Target, a DUF6841 domain-containing protein from Mycobacteriaceae (possibly one domain of it): MPLDADSVDRWIAEYLGTFAACARGEVDMATLLPYYGVPLIFTSADGVTTVMTDDEAAAVIQSLIDGLRANGYHRTEVLHPEVTMLNSSSAVYRAAMSRRNSQNEEIDCPTVTYIVTDDVAGPRIVLLAAG

Starting nanobody (VHH): QLQLQESGPGLVKPSETLSLTCTVSGGSVSSSNSLWGWIRQPPGKGLEWIGHINNFGNTNYNPSLENRVTISVDTSKNQFSLKLSSVTAADTAVYYCARKWFSFLTNEFKEVRGQGTLVTVSS

Predicted structure:
Amino acid sequence: MPLDADSVDRWIAEYLGTFAACARGEVDMATLLPYYGVPLIFTSADGVTTVMTDDEAAAVIQSLIDGLRANGYHRTEVLHPEVTMLNSSSAVYRAAMSRRNSQNEEIDCPTVTYIVTDDVAGPRIVLLAAG
Amino acid sequence: QLQLQESGPGLVKPSETLSLTCTVSGGSVSSSNSLWGWIRQPPGKGLEWIGHINNFGNTNYNPSLENRVTISVDTSKNQFSLKLSSVTAADTAVYYCARKWFSFLTNEFKEVRGQGTLVTVSS
Repeated sequence: MPLDADSVDRWIAEYLGTFAACARGEVDMATLLPYYGVPLIFTSADGVTTVMTDDEAAAVIQSLIDGLRANGYHRTEVLHPEVTMLNSSSAVYRAAMSRRNSQNEEIDCPTVTYIVTDDVAGPRIVLLAAG
Repeated sequence: QLQLQESGPGLVKPSETLSLTCTVSGGSVSSSNSLWGWIRQPPGKGLEWIGHINNFGNTNYNPSLENRVTISVDTSKNQFSLKLSSVTAADTAVYYCARKWFSFLTNEFKEVRGQGTLVTVSS
């Protein structure tokens, strides 16, 4: 099935739910990791990190999860999502990601951009930009 | 070197509105990864979170104060503000403005806070 805006929106919602469940210890990293493709690029005002292997991706994602959990991260509420189809194999997903603790208090709200690509193995996030 | 500075009257009469401004220098109040907030410390007590405003104008307030609190941003002056209505002596405190963000470099939450300003509620 070709990638389209509705499928990207649903897939990212599924990914965000899986990320939060992984952060809560309800699913393991092996369930979350297939949402990412390697090479994977993380970028923010703080710099750029590129990971080339699944092991590197798992380590970086686990470090991110650990940092968020230290401040009570429980779930992500998506605000103002926008999907831009680049072609039938790729899209840009951009939204405000209101991250909440178990008391539904906001702990941060970055703008996040994902580049999603889709080939024979299915969709993958290949770039994550914060900010 | 982002810096925050509180300003406003140090004395407010009961039932009136406490109004404070935080001036941001060395950075922009429009930063997309920031919560701009207010915290206070009543004499002899711990810190109490008042609330914050995110980059999209959405506010989150301490439930115990929410009926009396307004936090807003003035991007043209690079400032954000606190209004607390119907004050009583219980609102006497040192008030701090703050920026909170998540650093992707360290994977930690960070905070920068102003020096604080004492506001006394008294007749």

The site combines a helical patch (target S63, L64, G67, L68 and N71), a loop running from target E106 to P110, and nearby strands and loops. The nanobody's CDR3 lies against the helical patch and reaches target D46, while CDR1 and CDR2 meet the E106–P110 loop. Numbering is sequential along each chain, not by an antibody scheme.

Every structure here, and every verdict on whether a mutation helps or hurts binding, is computed rather than measured. All mutations are in the binder. Each mutant is built on and compared with the working design, the best so far, which at first is the starting nanobody.

## F109T

In CDR3, F109 bridges target L68 and N71 on the helix and I107 and D108 on the loop. With threonine here, predicted affinity falls sharply. The mutant cannot be placed reliably on the target, probably because a small polar side chain cannot fill the space between helix and loop.

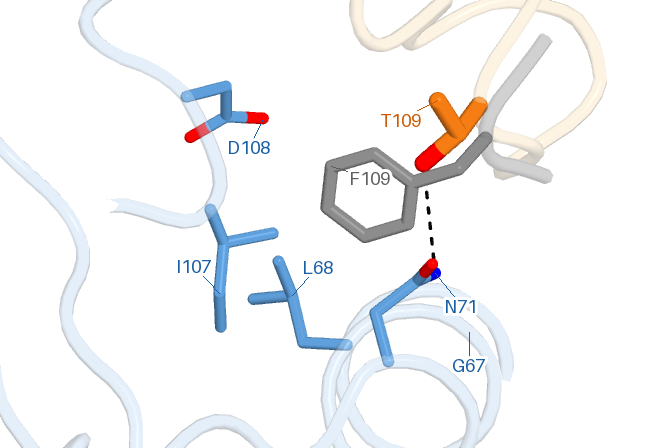
F109T near target L68, N71, I107 and D108, with the old side chain gray, the new one orange and target residues blue. Here and below, any dashes link polar atoms that lie close in one sampled model; a bond that most other predictions lack is treated as absent in the text.

## F109R

Arginine replaces the same ring between target L68 and I107. This is expected to reduce affinity greatly, and the binding mode becomes uncertain. Although arginine could in principle pair with target D108, its charge likely suits the hydrophobic neighbors poorly.

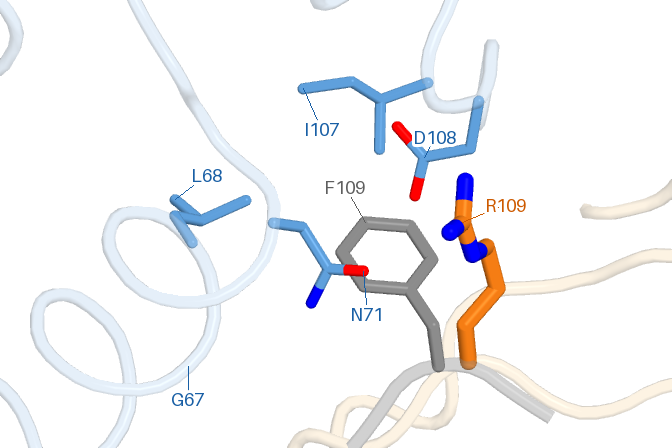
F109R beside target L68, N71, I107 and D108.

## N33L

N33 in CDR1, which rests on target P110, becomes leucine. Predicted affinity falls steeply, and no dependable model of the complex emerges. The two side chains are similar in size, so asparagine's polarity or its influence on CDR1 shape may matter, but the contact alone does not explain the loss.

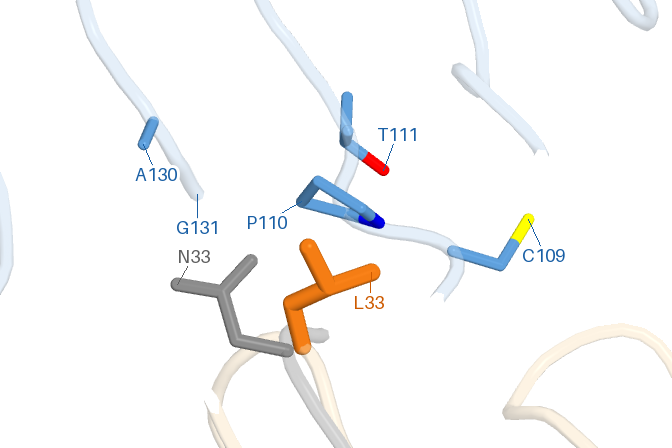
N33L laid onto the working design's pose, near target P110, T111 and G131.

## L35Y

Tyrosine takes the place of L35, a CDR1 residue lying against target D108. The mutation is expected to reduce affinity by a wide margin. The new contacts are uncertain, though the larger, rigid ring may crowd the target loop.

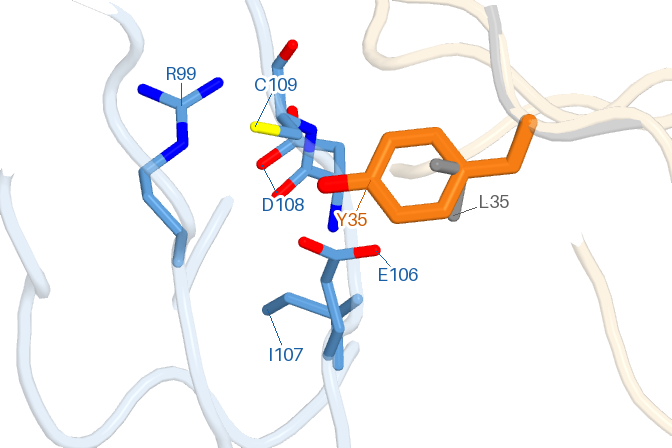
L35Y overlaid on the working design's pose, with target R99 and E106 to C109.

## F109K

This mutant puts lysine where F109 meets target L68, N71, I107 and D108. Predicted affinity falls far below that of the working design, with no trustworthy bound arrangement. As with arginine, any attraction to target D108 seems too little to repay the lost hydrophobic packing.

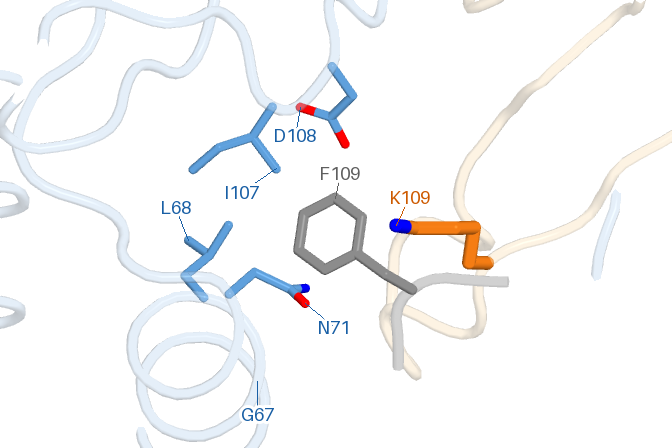
F109K among target L68, N71, I107 and D108.

## N54I

N54 in CDR2 hydrogen-bonds to target E106 and touches target C109. Changing it to isoleucine is expected to reduce affinity. The mutant's placement is unclear, but a hydrocarbon side chain cannot donate that hydrogen bond, which plausibly accounts for the loss.

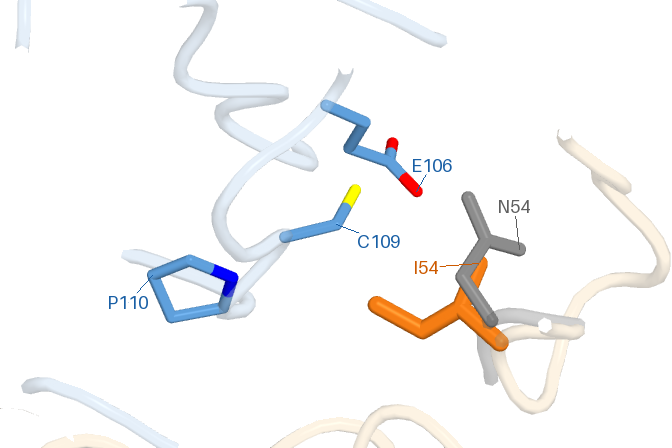
N54I superimposed on the working design's pose, near target E106, C109 and P110.

## F109W

F109, between the target's helix and loop, is exchanged for another aromatic residue, tryptophan. Predicted affinity falls heavily, and the complex is not modelled with confidence. Aromatic character alone appears insufficient: with smaller, charged and larger replacements all faring badly, the space probably fits a phenyl ring closely.

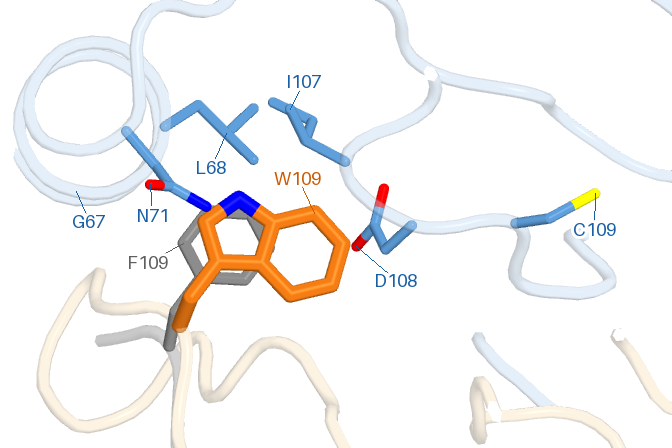
F109W laid onto the working design's pose, with target L68, N71, I107 and D108.

## N54S

Serine replaces N54, the binder residue that meets target E106 and C109. Predicted affinity falls, and the bound geometry is unresolved. Serine can donate a hydrogen bond but may be too short to make this one. Together with N54I, this suggests that the position needs both polarity and reach.

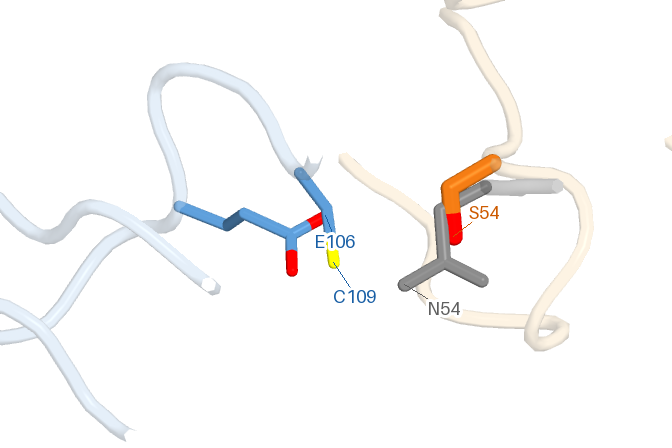
N54S next to target E106 and C109.

## E108I

The binder's E108, in CDR3, has no lasting contact with the target and is changed to isoleucine. Predicted affinity stays about the same. Isoleucine does not engage the target either, which likely explains the tolerance. The mutation is not kept.

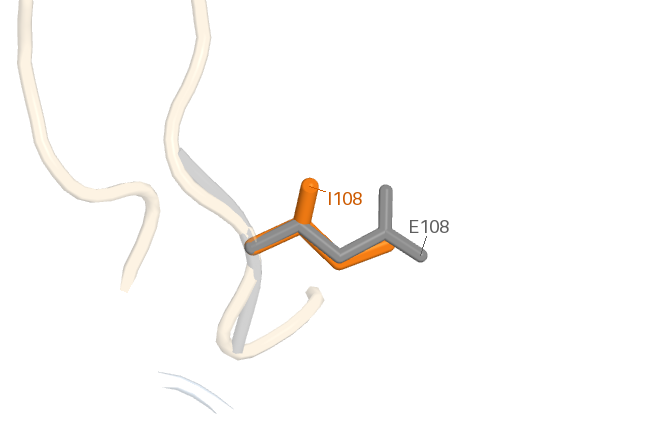
E108I, with no target residue close enough to draw.

## K100Y

K100 in CDR3 only grazes target N71 and I107. Tyrosine in its place is expected to reduce affinity severely, and leaves no reliable pose. Such light contacts do not explain so large an effect; the ring may crowd the site or disturb the shape of CDR3.

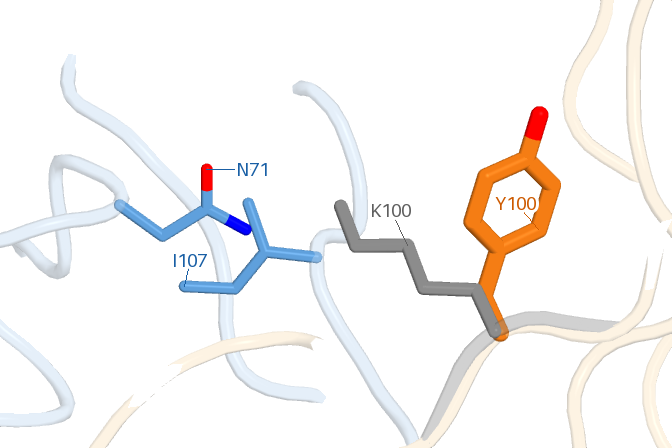
K100Y overlaid on the working design's pose, beside target N71 and I107.

## H52Y

H52 in CDR2, which leans on target E106 and hydrogen-bonds to it, becomes tyrosine. Predicted affinity is essentially unchanged. Y52 makes no steady contact, and binder N60 shifts its hydrogen bond from the side chain of target E106 to its backbone. Binder W101 gains a hydrogen bond to target D46, while binder F104 leaves target S44. These changes may cancel out, and the working design keeps H52.

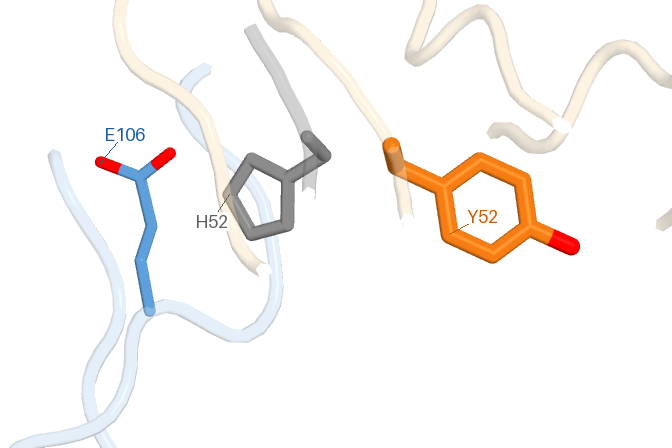
H52Y with target E106.

## S32N

Asparagine is substituted for S32, a CDR1 residue that brushes target C109, P110, T111 and G131. Predicted affinity holds roughly level. N32 settles against target T111 and G131, but the closer contact apparently adds little, and the mutation is not carried forward.

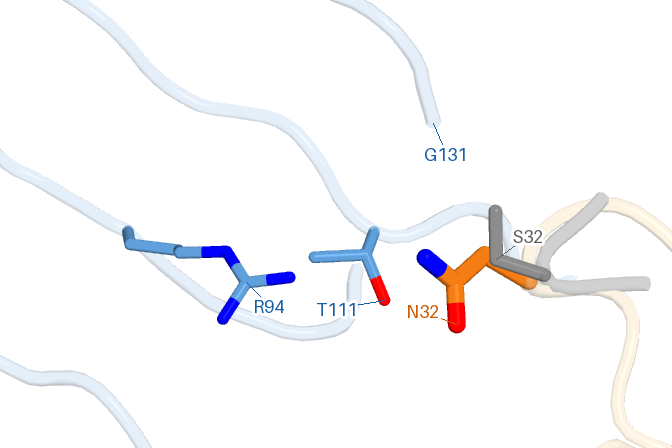
S32N near target R94, T111 and G131.

## F102K

F102 in CDR3 covers target L64, G67 and L68. With lysine here, predicted affinity falls sharply, and the mutant has no well-defined position on the target. Glycine leaves a flat spot between the helix's leucines, which probably suits a ring much better than a flexible, charged chain.

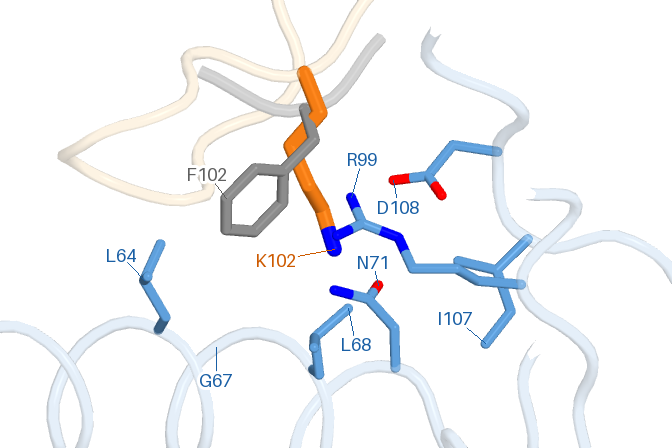
F102K with nearby target residues, including L64, G67 and L68.

## F104Y

F104 in CDR3 sits against target S44, L64 and A130, and its backbone hydrogen-bonds to target D46. Tyrosine here is expected to enhance affinity greatly. Y104 retains those contacts and adds a hydrogen bond to target R99, while binder N54 now also presses against target E106. The likely reason for the gain is that the hydroxyl reaches a polar partner at no cost to ring packing. F104Y enters the working design.

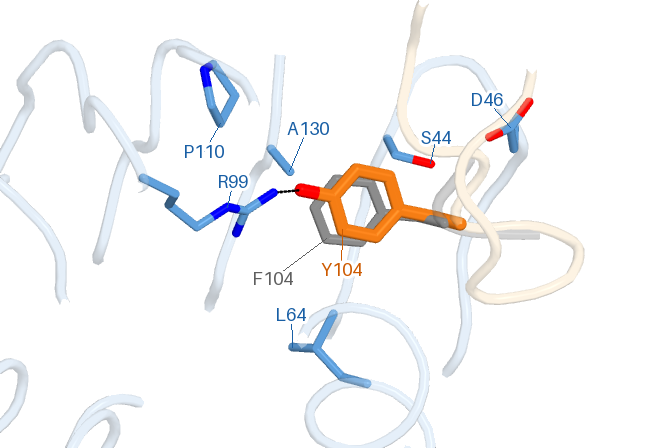
F104Y among target S44, D46, L64, R99 and A130.

## S103K

On the F104Y background, lysine replaces S103, a CDR3 residue in marginal contact with target D46. Predicted affinity rises. K103 also only skims that aspartate, so direct contacts do not explain the gain, though longer-range attraction between opposite charges may contribute. The working design becomes S103K/F104Y.

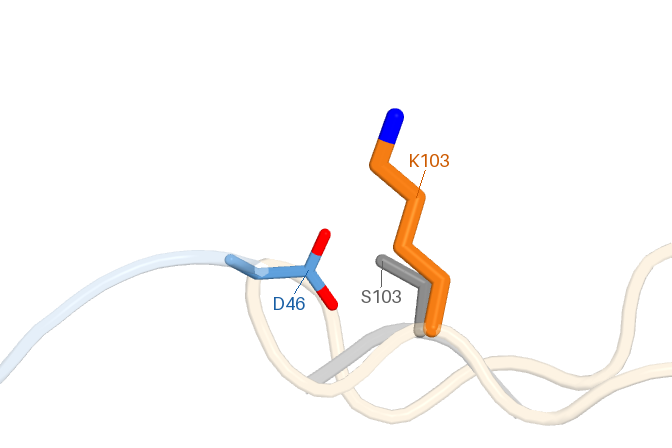
S103K beside target D46.

## K100W

In the current working design, binder K100 hydrogen-bonds to target N71. Mutating it to tryptophan is expected to reduce affinity drastically, and the resulting contacts cannot be established. As with tyrosine, a bulky ring seems a poor substitute for a slender, charged side chain. K100 stays.

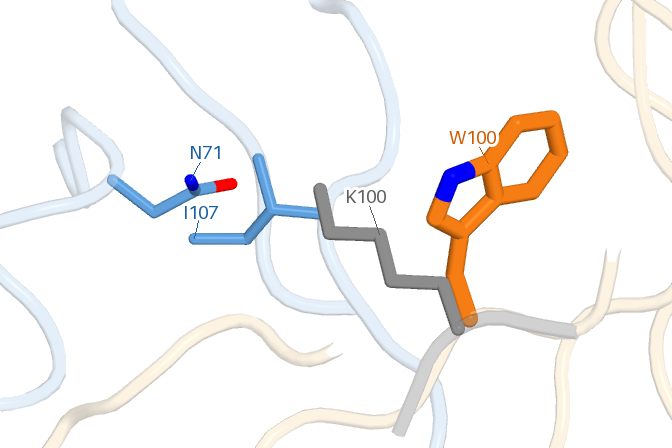
K100W laid onto the working design's pose, near target N71 and I107.

## F56I

F56 in CDR2, which lies on target H80, A96 and C109, becomes isoleucine. Predicted affinity rises. I56 contacts target L79 and A96. Elsewhere, binder S32 gains a backbone-to-backbone hydrogen bond with target T111, binder N33 meets target G131, and binder N55 hydrogen-bonds to the backbone of target C109. The smaller side chain may let CDR1 and CDR2 sit closer to the target. The mutation is kept.

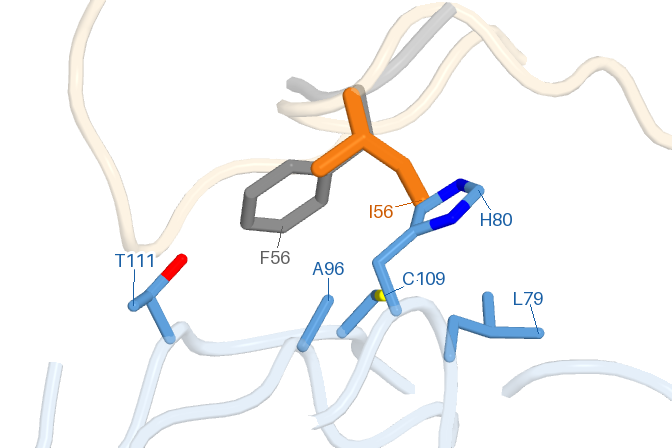
F56I with target L79, H80, A96, C109 and T111.

## Final design

The best design overall is F56I/S103K/F104Y. Its predicted affinity is far above that of the start, and its interface is modelled with confidence.

Sequence: QLQLQESGPGLVKPSETLSLTCTVSGGSVSSSNSLWGWIRQPPGKGLEWIGHINNIGNTNYNPSLENRVTISVDTSKNQFSLKLSSVTAADTAVYYCARKWFKYLTNEFKEVRGQGTLVTVSS

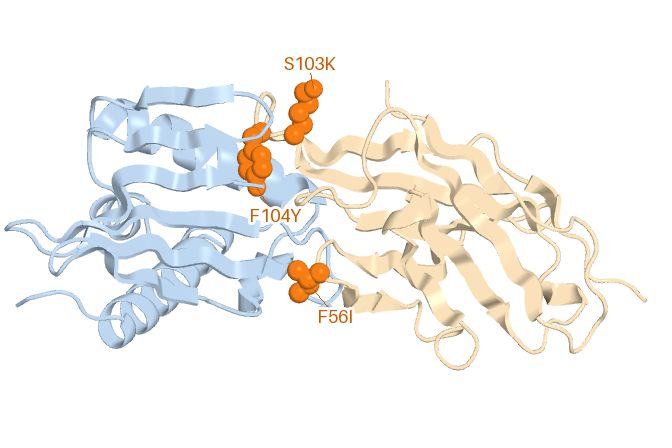
The final complex, with the target pale blue, the binder pale orange and the F56I/S103K/F104Y side chains as orange spheres.

## What this target wants

The predictions favor an aromatic core in CDR3: F102 on the target helix, F109 between helix and loop, and Y104 packing near target L64 while hydrogen-bonding to target R99. Beside this core they favor lysine at binder position 103, near target D46, and at 100, which in the final model hydrogen-bonds to target N71 and the backbone of target I107.

In CDR2, they favor hydrogen-bond donors around target E106, notably N54, and a compact hydrophobic side chain at 56. In CDR1, N33 and L35 are best retained, although each is compared with only one alternative. Binder positions 32, 52 and 108 tolerate the replacements tried, without predicted benefit.

The models argue against positive charge at binder 102 or 109, a smaller or larger residue at 109, bulky rings at 35 or 100, hydrophobic replacements for N33 or N54, and a shorter side chain at 54.